User: The target is an MmcQ/YjbR family DNA-binding protein from Weissella minor.

Target sequence: MTSEKMAELILNHTGGYEKNNFPQTKGMDAMQVLRNQHSDKIFAIIFEQAQQLLINLKLTPEHVSELRQEVGIYPGYHMSKKHWITINYEEAALSEHEFLAMASESVQLTQK

Starting nanobody, numbered sequentially along the chain: EVQLVESGGGLVQAGGSLRLSCVASGIDDYLDFVAWYRQPPGNERDWVATIFGDTITYADSVKGRFTVSRDNAKNTLYLQMNSLEPEDTATYYCWDNEDNIWGQGTLVTVSS

Computed backbone of the complex, before any changes:
């Protein structure tokens, strides 16, 4: 799985669009920022650290709390910890269905 | 809904200093992904600085003169502007990149 393929997989399933407003900013230039097409809010950020593929997703606070101790799931990197998680894609070993369900939740939570 | 209100603008002589504030309301945690922009009279908005978690990046034109800081207890971002030049004259805006929210702006006028 590459970051480009992950973005394509998510957008084909959920809709939305990719726009990184800071492509020239160090530390952000390689991030893929996915936005809700209705609200223009961020619903996902795809990035790499130490050659690991990571994604930030927005979930309900209850869902975040339920996932807090799962392998490969961490508090949201540079996002609200109450509403966001970071998924290490390889480590979490989620099914595609589970992964896309979380991406869809993030889209739903960012519509307003 | 998140709302951003800038303040601290005014008239200052070249070489002077100003400190701008951006106060956020309607949030249940602190701002993680925000930016300062400025719009010179008759021109488009220009990027000034980005805050992404603990990482702060500046435009080349302000580097070394402007400093961003944050007070999470007050949900406030600051822009300390030193060694001001007439070319810094602009309306200054803060922007919540996550939720796509702009403040109303605060005018800074630097006289020669």
């Amino acid at each position: 799985m590459t970051s480009e393929k992950m973005a394509e997989l998510i957008l084909n399933h959920t809709g939305g669009y990719e726009k990184n407003n800071f492509p020239q900013t160090k530390g952000m230039d390689a991030m893929q920022v996915l936005r809700n097409q209705h609200s223009d809010k961020i619903f996902a950020i795809i990035f790499e650290q130490a050659q690991q593929l990571l994604i930030n997703l927005k979930l309900t606070p209850e869902h975040v709390s339920e996932l807090r101790q799962e392998v490969g799931i961490y508090p949201g990197y540079h996002m609200s910890k109450k509403h966001w998680i970071t998924i290490n894609y390889e480590e979490a070993a989620l099914s595609e269905h589970e992964f896309l369900a979380m991406a869809s939740e993030s889209v739903q939570l960012t519509q307003k | 809904e998140v709302q951003l209100v800038e303040s601290g603008g005014g008239l200052v002589q070249a070489g002077g200093s100003l400190r701008l504030s951006c106060v956020a309301s309607g949030i249940d945690d602190y701002l993680d992904f925000v930016a300062w922009y400025r719009q010179p009279p008759g021109n488009e908005r220009d990027w000034v600085a980005t805050i992404f978690g603990d990482t702060i990046t500046y435009a080349d034109s302000v580097k070394g003169r402007f400093t961003v800081s944050r007070d999470n207890a007050k949900n406030t971002l600051y822009l300390q502007m030193n060694s001001l030049e007439p070319e810094d004259t602009a309306t200054y805006y803060c922007w919540d990149n996550e939720d796509n929210i702009w403040g109303q702006g605060t005018l800074v006028t630097v006289s020669s």

Model: Every structure and binding outcome here comes from a model, and none is measured.

User: What does Ala35→Met/Glu98→Asp do to the nanobody?

Model: It is predicted to be strongly deleterious, with no reliable binding pose. In the parent sequence, Ala35 touches target Phe22, while Glu98 lies against target Met79 and hydrogen-bonds to Trp84. Methionine may crowd the first site, or the shorter aspartate may fall short at the second.

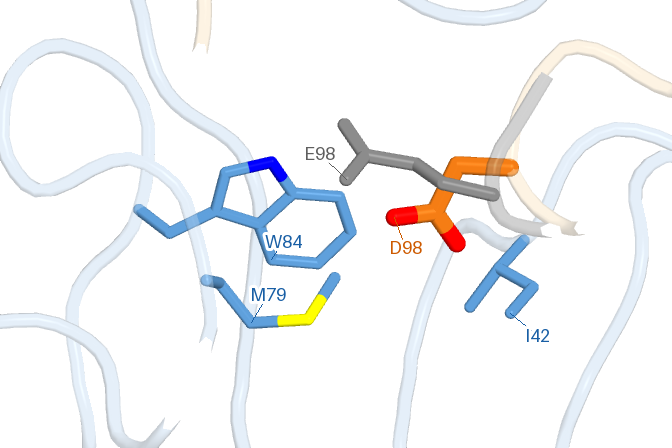
Glu98→Asp, overlaid on the parent pose near target Ile42, Met79 and Trp84, with the old side chain gray, the new one orange and target residues blue. Each close-up shows one of several predicted models, with close polar atoms joined by dashes; some don't hold up in repeat predictions, and the text doesn't count them.

User: And Asn100→His?

Model: This mutation is predicted to be neutral. Histidine keeps the contact with target Asp40 and also reaches Lys41, to no clear advantage. The parent sequence stays.

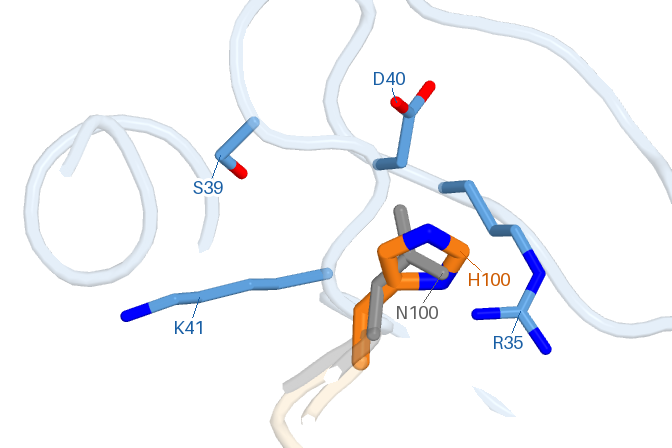
Asn100→His beside target Asp40 and Lys41.

User: How does Asn97→Ala/Asp99→Asn fare?

Model: The prediction is again neutral, so neither change is kept. Ala97 still touches target Phe22 but loses the hydrogen bonds to Arg35, and residue 99 only grazes target Lys41 either way. Those bonds may be dispensable, or the mutations may offset each other.

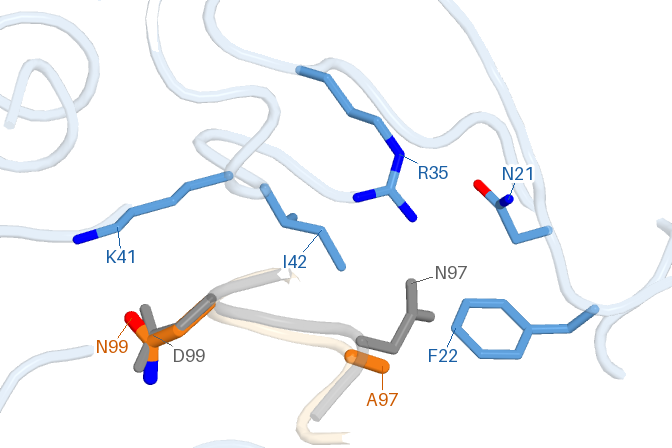
Asn97→Ala/Asp99→Asn near target Phe22, Arg35 and Lys41.

User: What about Phe52→His in CDR2?

Model: It is predicted to be deleterious. Both rings rest against target Met28, Met31 and His78, and histidine adds hydrogen bonding to His78. The methionine-rich patch probably suits a nonpolar ring better.

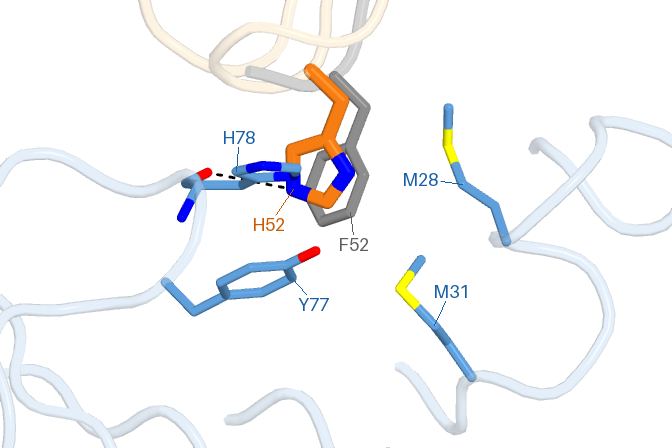
Phe52→His with target Met28, Met31 and His78.

User: What happens with Trp95→Thr in CDR3?

Model: A strongly deleterious effect is predicted, and the model finds no dependable pose. Trp95 covers target Asn21 and Phe22, a surface that little threonine probably cannot span.

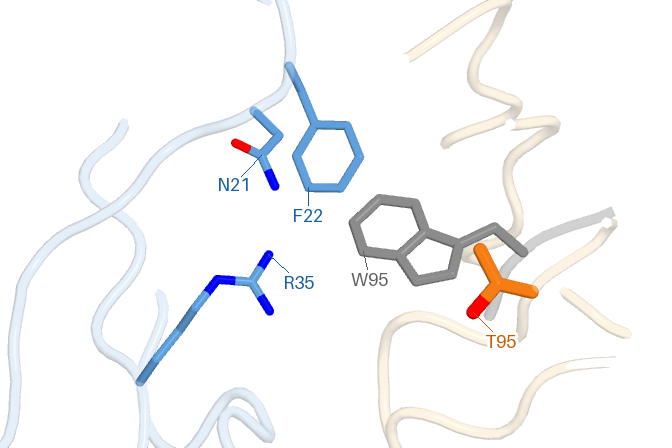
Trp95→Thr near target Asn21 and Phe22.

User: And Thr57→Ile/Glu98→Trp?

Model: This pair is predicted to be strongly deleterious, leaving the pose uncertain. Thr57 normally touches target Thr25. Tryptophan at 98 adds bulk and removes the carboxylate that can accept a hydrogen bond from target Trp84. Both mutants replacing Glu98 fare badly, though each carries a second mutation.

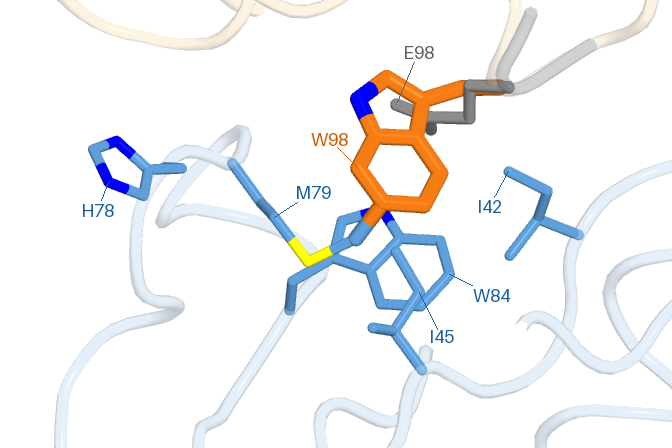
Thr57→Ile/Glu98→Trp, showing position 98 near target Ile42, Met79 and Trp84.

User: What does Phe33→Trp/Asn100→Ser do?

Model: It is predicted to be beneficial and becomes the parent sequence. In CDR1, Trp33 keeps target Phe22, Met28 and Ile45 and trades Ile42 for Met31. Ser100 touches target Asp40 as asparagine did. The larger ring may fill the hydrophobic patch better, but its effect cannot be separated from the serine's.

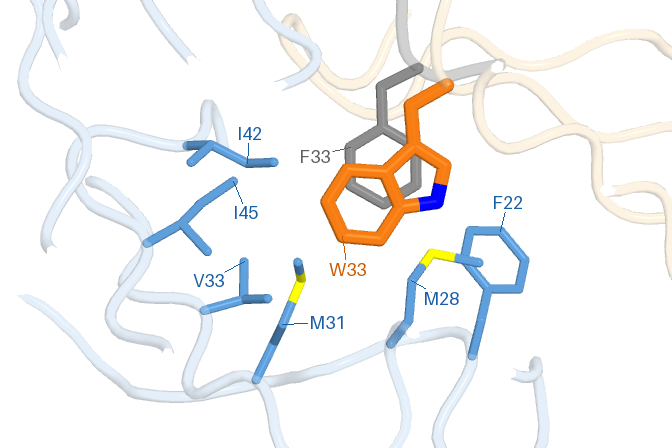
Phe33→Trp among target Phe22, Met28, Met31 and Ile45.

User: On that background, how about Phe52→Leu/Asn97→Phe?

Model: The mutant is predicted to be strongly deleterious. Leu52 retains target His78 but loses Met28 and Met31. Phe97 reaches target Ile42 and Ile45 but gives up the bonds to Arg35, while the nanobody's Trp33 and Ala35 lose target Phe22. Lost coverage at 52 or crowding at 97 could be responsible.

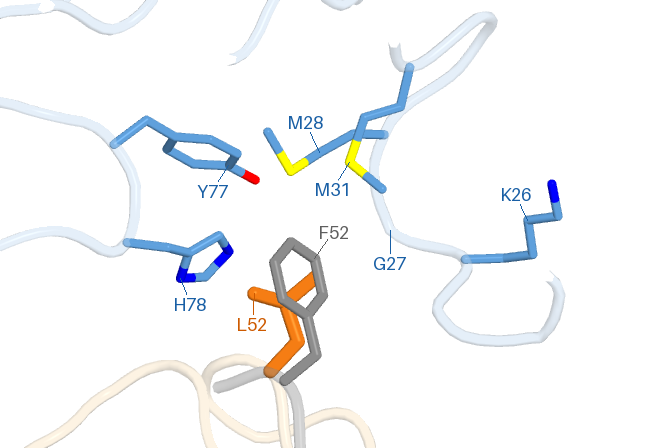
Phe52→Leu near target Met28, Met31 and His78.

User: What is the effect of Asp54→Ser?

Model: The prediction is deleterious. Neither side chain at this CDR2 position makes lasting contact with the target, so the contacts do not explain the result.

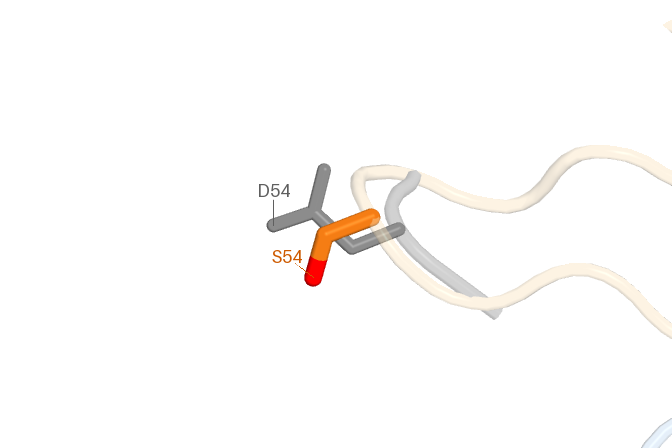
Asp54→Ser, with no target residue close enough to be drawn.

User: And Asn97→Lys?

Model: It is predicted to be strongly deleterious, and no trustworthy pose emerges. Asn97 touches target Phe22 and hydrogen-bonds to Arg35. Lysine would bring a long, positive side chain near that arginine, so repulsion and crowding are both plausible.

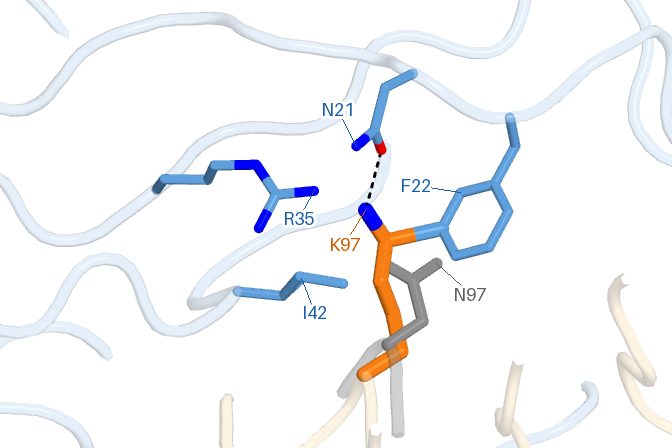
Asn97→Lys near target Phe22 and Arg35.

User: How does Asp32→Glu/Asn97→Leu compare?

Model: Together they are predicted to be deleterious. Glu32 preserves the hydrogen bond to target His78. Leu97 keeps target Phe22 and its own backbone bond to Arg35, but loses the side-chain bond. Since the mutant with alanine lost that bond too and was neutral, leucine's bulk or the longer Glu32 may matter more.

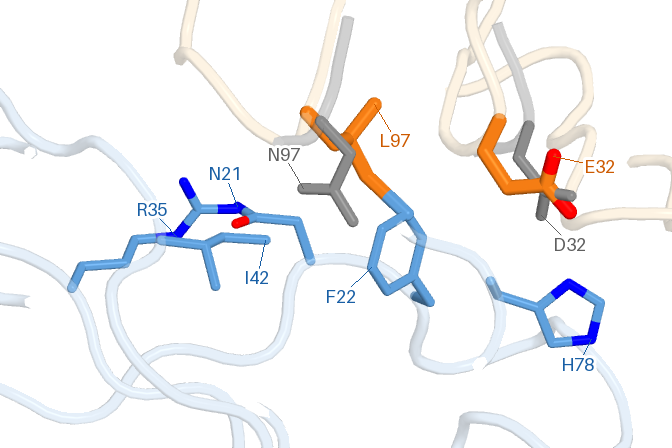
Asp32→Glu/Asn97→Leu near target His78, Phe22 and Arg35.

User: What about Asp54→Asn/Asp99→Asn?

Model: This is predicted to be beneficial, and both mutations join the parent sequence. Residue 54 still has no stable target contact, and residue 99 loosens its contact with target Lys41. Elsewhere, nanobody Thr50 and Thr57 gain target Met28 and Thr25. The pair removes negative charge, but so did Asp54→Ser, and the contacts offer no clear explanation.

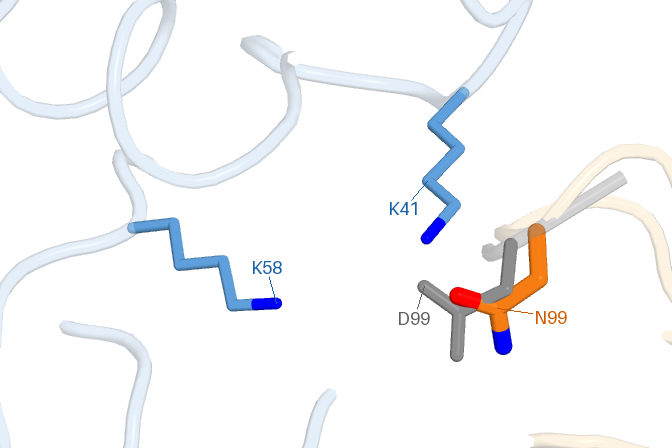
Asp54→Asn/Asp99→Asn, showing position 99 with target Lys41 and Lys58.

User: And Asn99→Trp?

Model: It is predicted to be strongly deleterious. Tryptophan only brushes target Lys41, as asparagine did, while nanobody Tyr37 loses target Phe22 and Asn97 loses its backbone bond to target Arg35. The bulky ring may disturb CDR3 without finding a surface to cover.

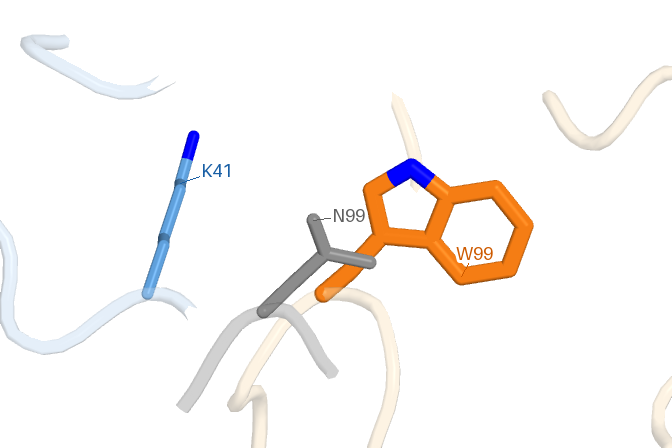
Asn99→Trp beside target Lys41.

User: What does Asn97→Asp do?

Model: A beneficial effect is predicted, and Asp97 enters the parent sequence. It keeps target Phe22 and the backbone bond to Arg35, while forming a salt bridge with Arg35 and a hydrogen bond to Asn21. Nanobody Trp33 also exchanges target Phe22 for Met79 and a bond to the His78 backbone. Complementary charge at nearly unchanged size is the likely reason, consistent with the lysine result.

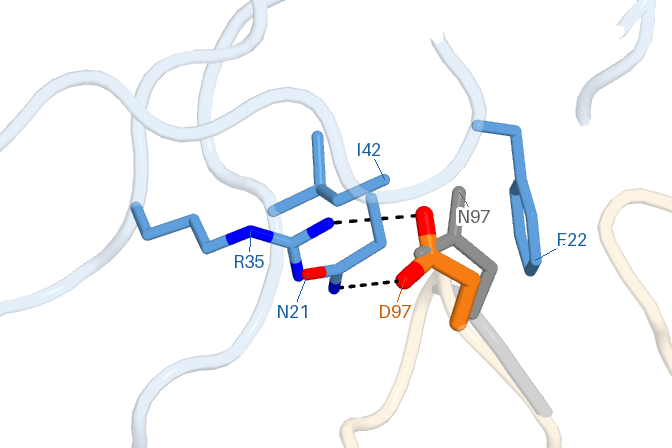
Asn97→Asp with target Asn21, Phe22 and Arg35.

User: How about Trp95→Tyr/Asp97→Thr?

Model: The pair is predicted to be strongly deleterious. Tyr95 still meets target Phe22, but Thr97 loses its bonds to target Arg35 and Asn21, and Trp33 gives up its new contacts. The missing salt bridge probably contributes, though the smaller ring at 95 may too.

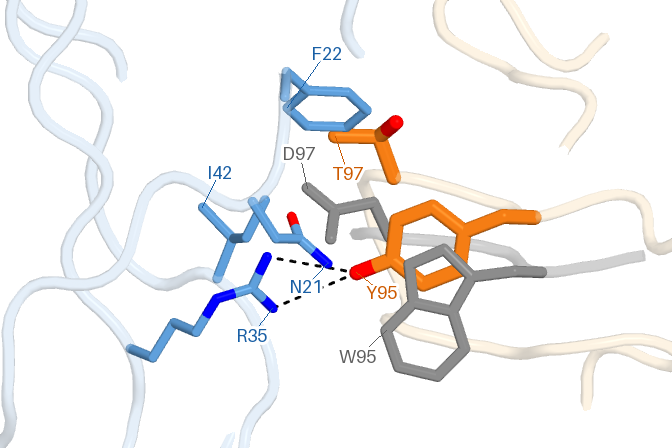
Trp95→Tyr/Asp97→Thr near target Asn21, Phe22 and Arg35.

User: And Ser100→Arg?

Model: It is predicted to be deleterious. Arginine keeps target Asp40 and adds Lys41, but places positive charge near target Arg35, and nanobody Trp95 loses target Phe22. Histidine also reached Lys41 and was neutral, so charge repulsion is a plausible cause.

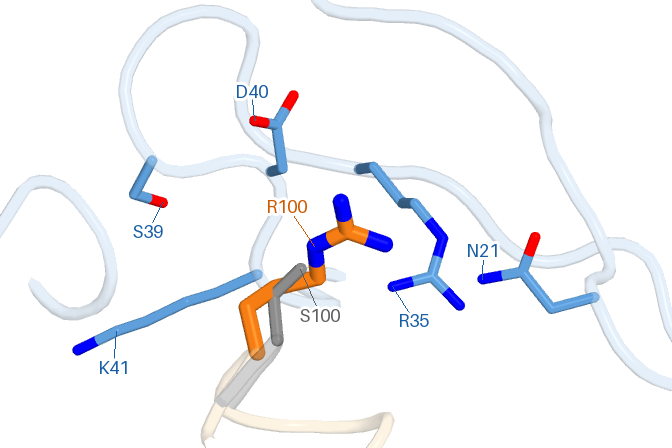
Ser100→Arg near target Arg35, Asp40 and Lys41.

User: Which design comes out best, and what does this target want?

Model: The best carries Phe33→Trp/Asp54→Asn/Asn97→Asp/Asp99→Asn/Asn100→Ser. It is predicted to be far better than the starting nanobody, with a confidently modelled interface.

Final sequence: EVQLVESGGGLVQAGGSLRLSCVASGIDDYLDWVAWYRQPPGNERDWVATIFGNTITYADSVKGRFTVSRDNAKNTLYLQMNSLEPEDTATYYCWDDENSIWGQGTLVTVSS

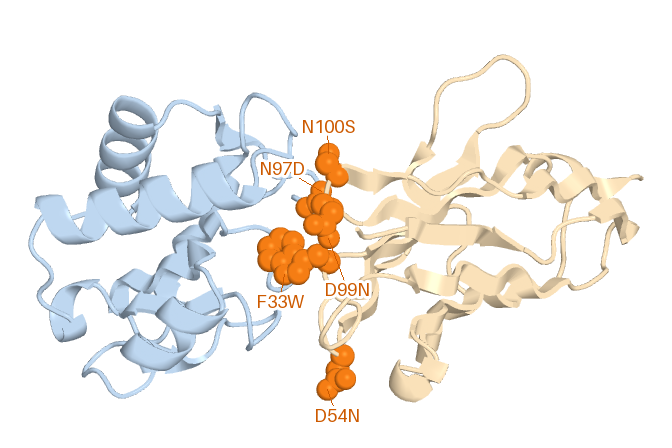
The final complex, with the target pale blue, the nanobody pale orange and side chains that differ from the start as orange spheres.

The predictions favor large aromatic side chains over the target's hydrophobic surface. Trp33 lies against target Met28, Met31, Val33, Ile42, Ile45 and Met79, and Phe52 covers target Met28, Met31 and His78. Trp95 joins nanobody Ala35, Tyr37, Trp47 and Thr50 around target Phe22.

Around that core, they favor well-placed acids, most clearly Asp97 against target Arg35. Glu98, bonded to target Trp84, and Asp32, bonded to target His78, also look worth keeping, although neither is changed alone. At the edges, the best design has modest polar residues: Asn54, Asn99 and Ser100.

The predictions disfavor positive charge at 97 or 100, near target Arg35, as well as histidine at 52, serine at 54, threonine at 95 and tryptophan at 99. Bulky nonpolar residues at 97 also look unpromising, though that evidence comes only from double mutants.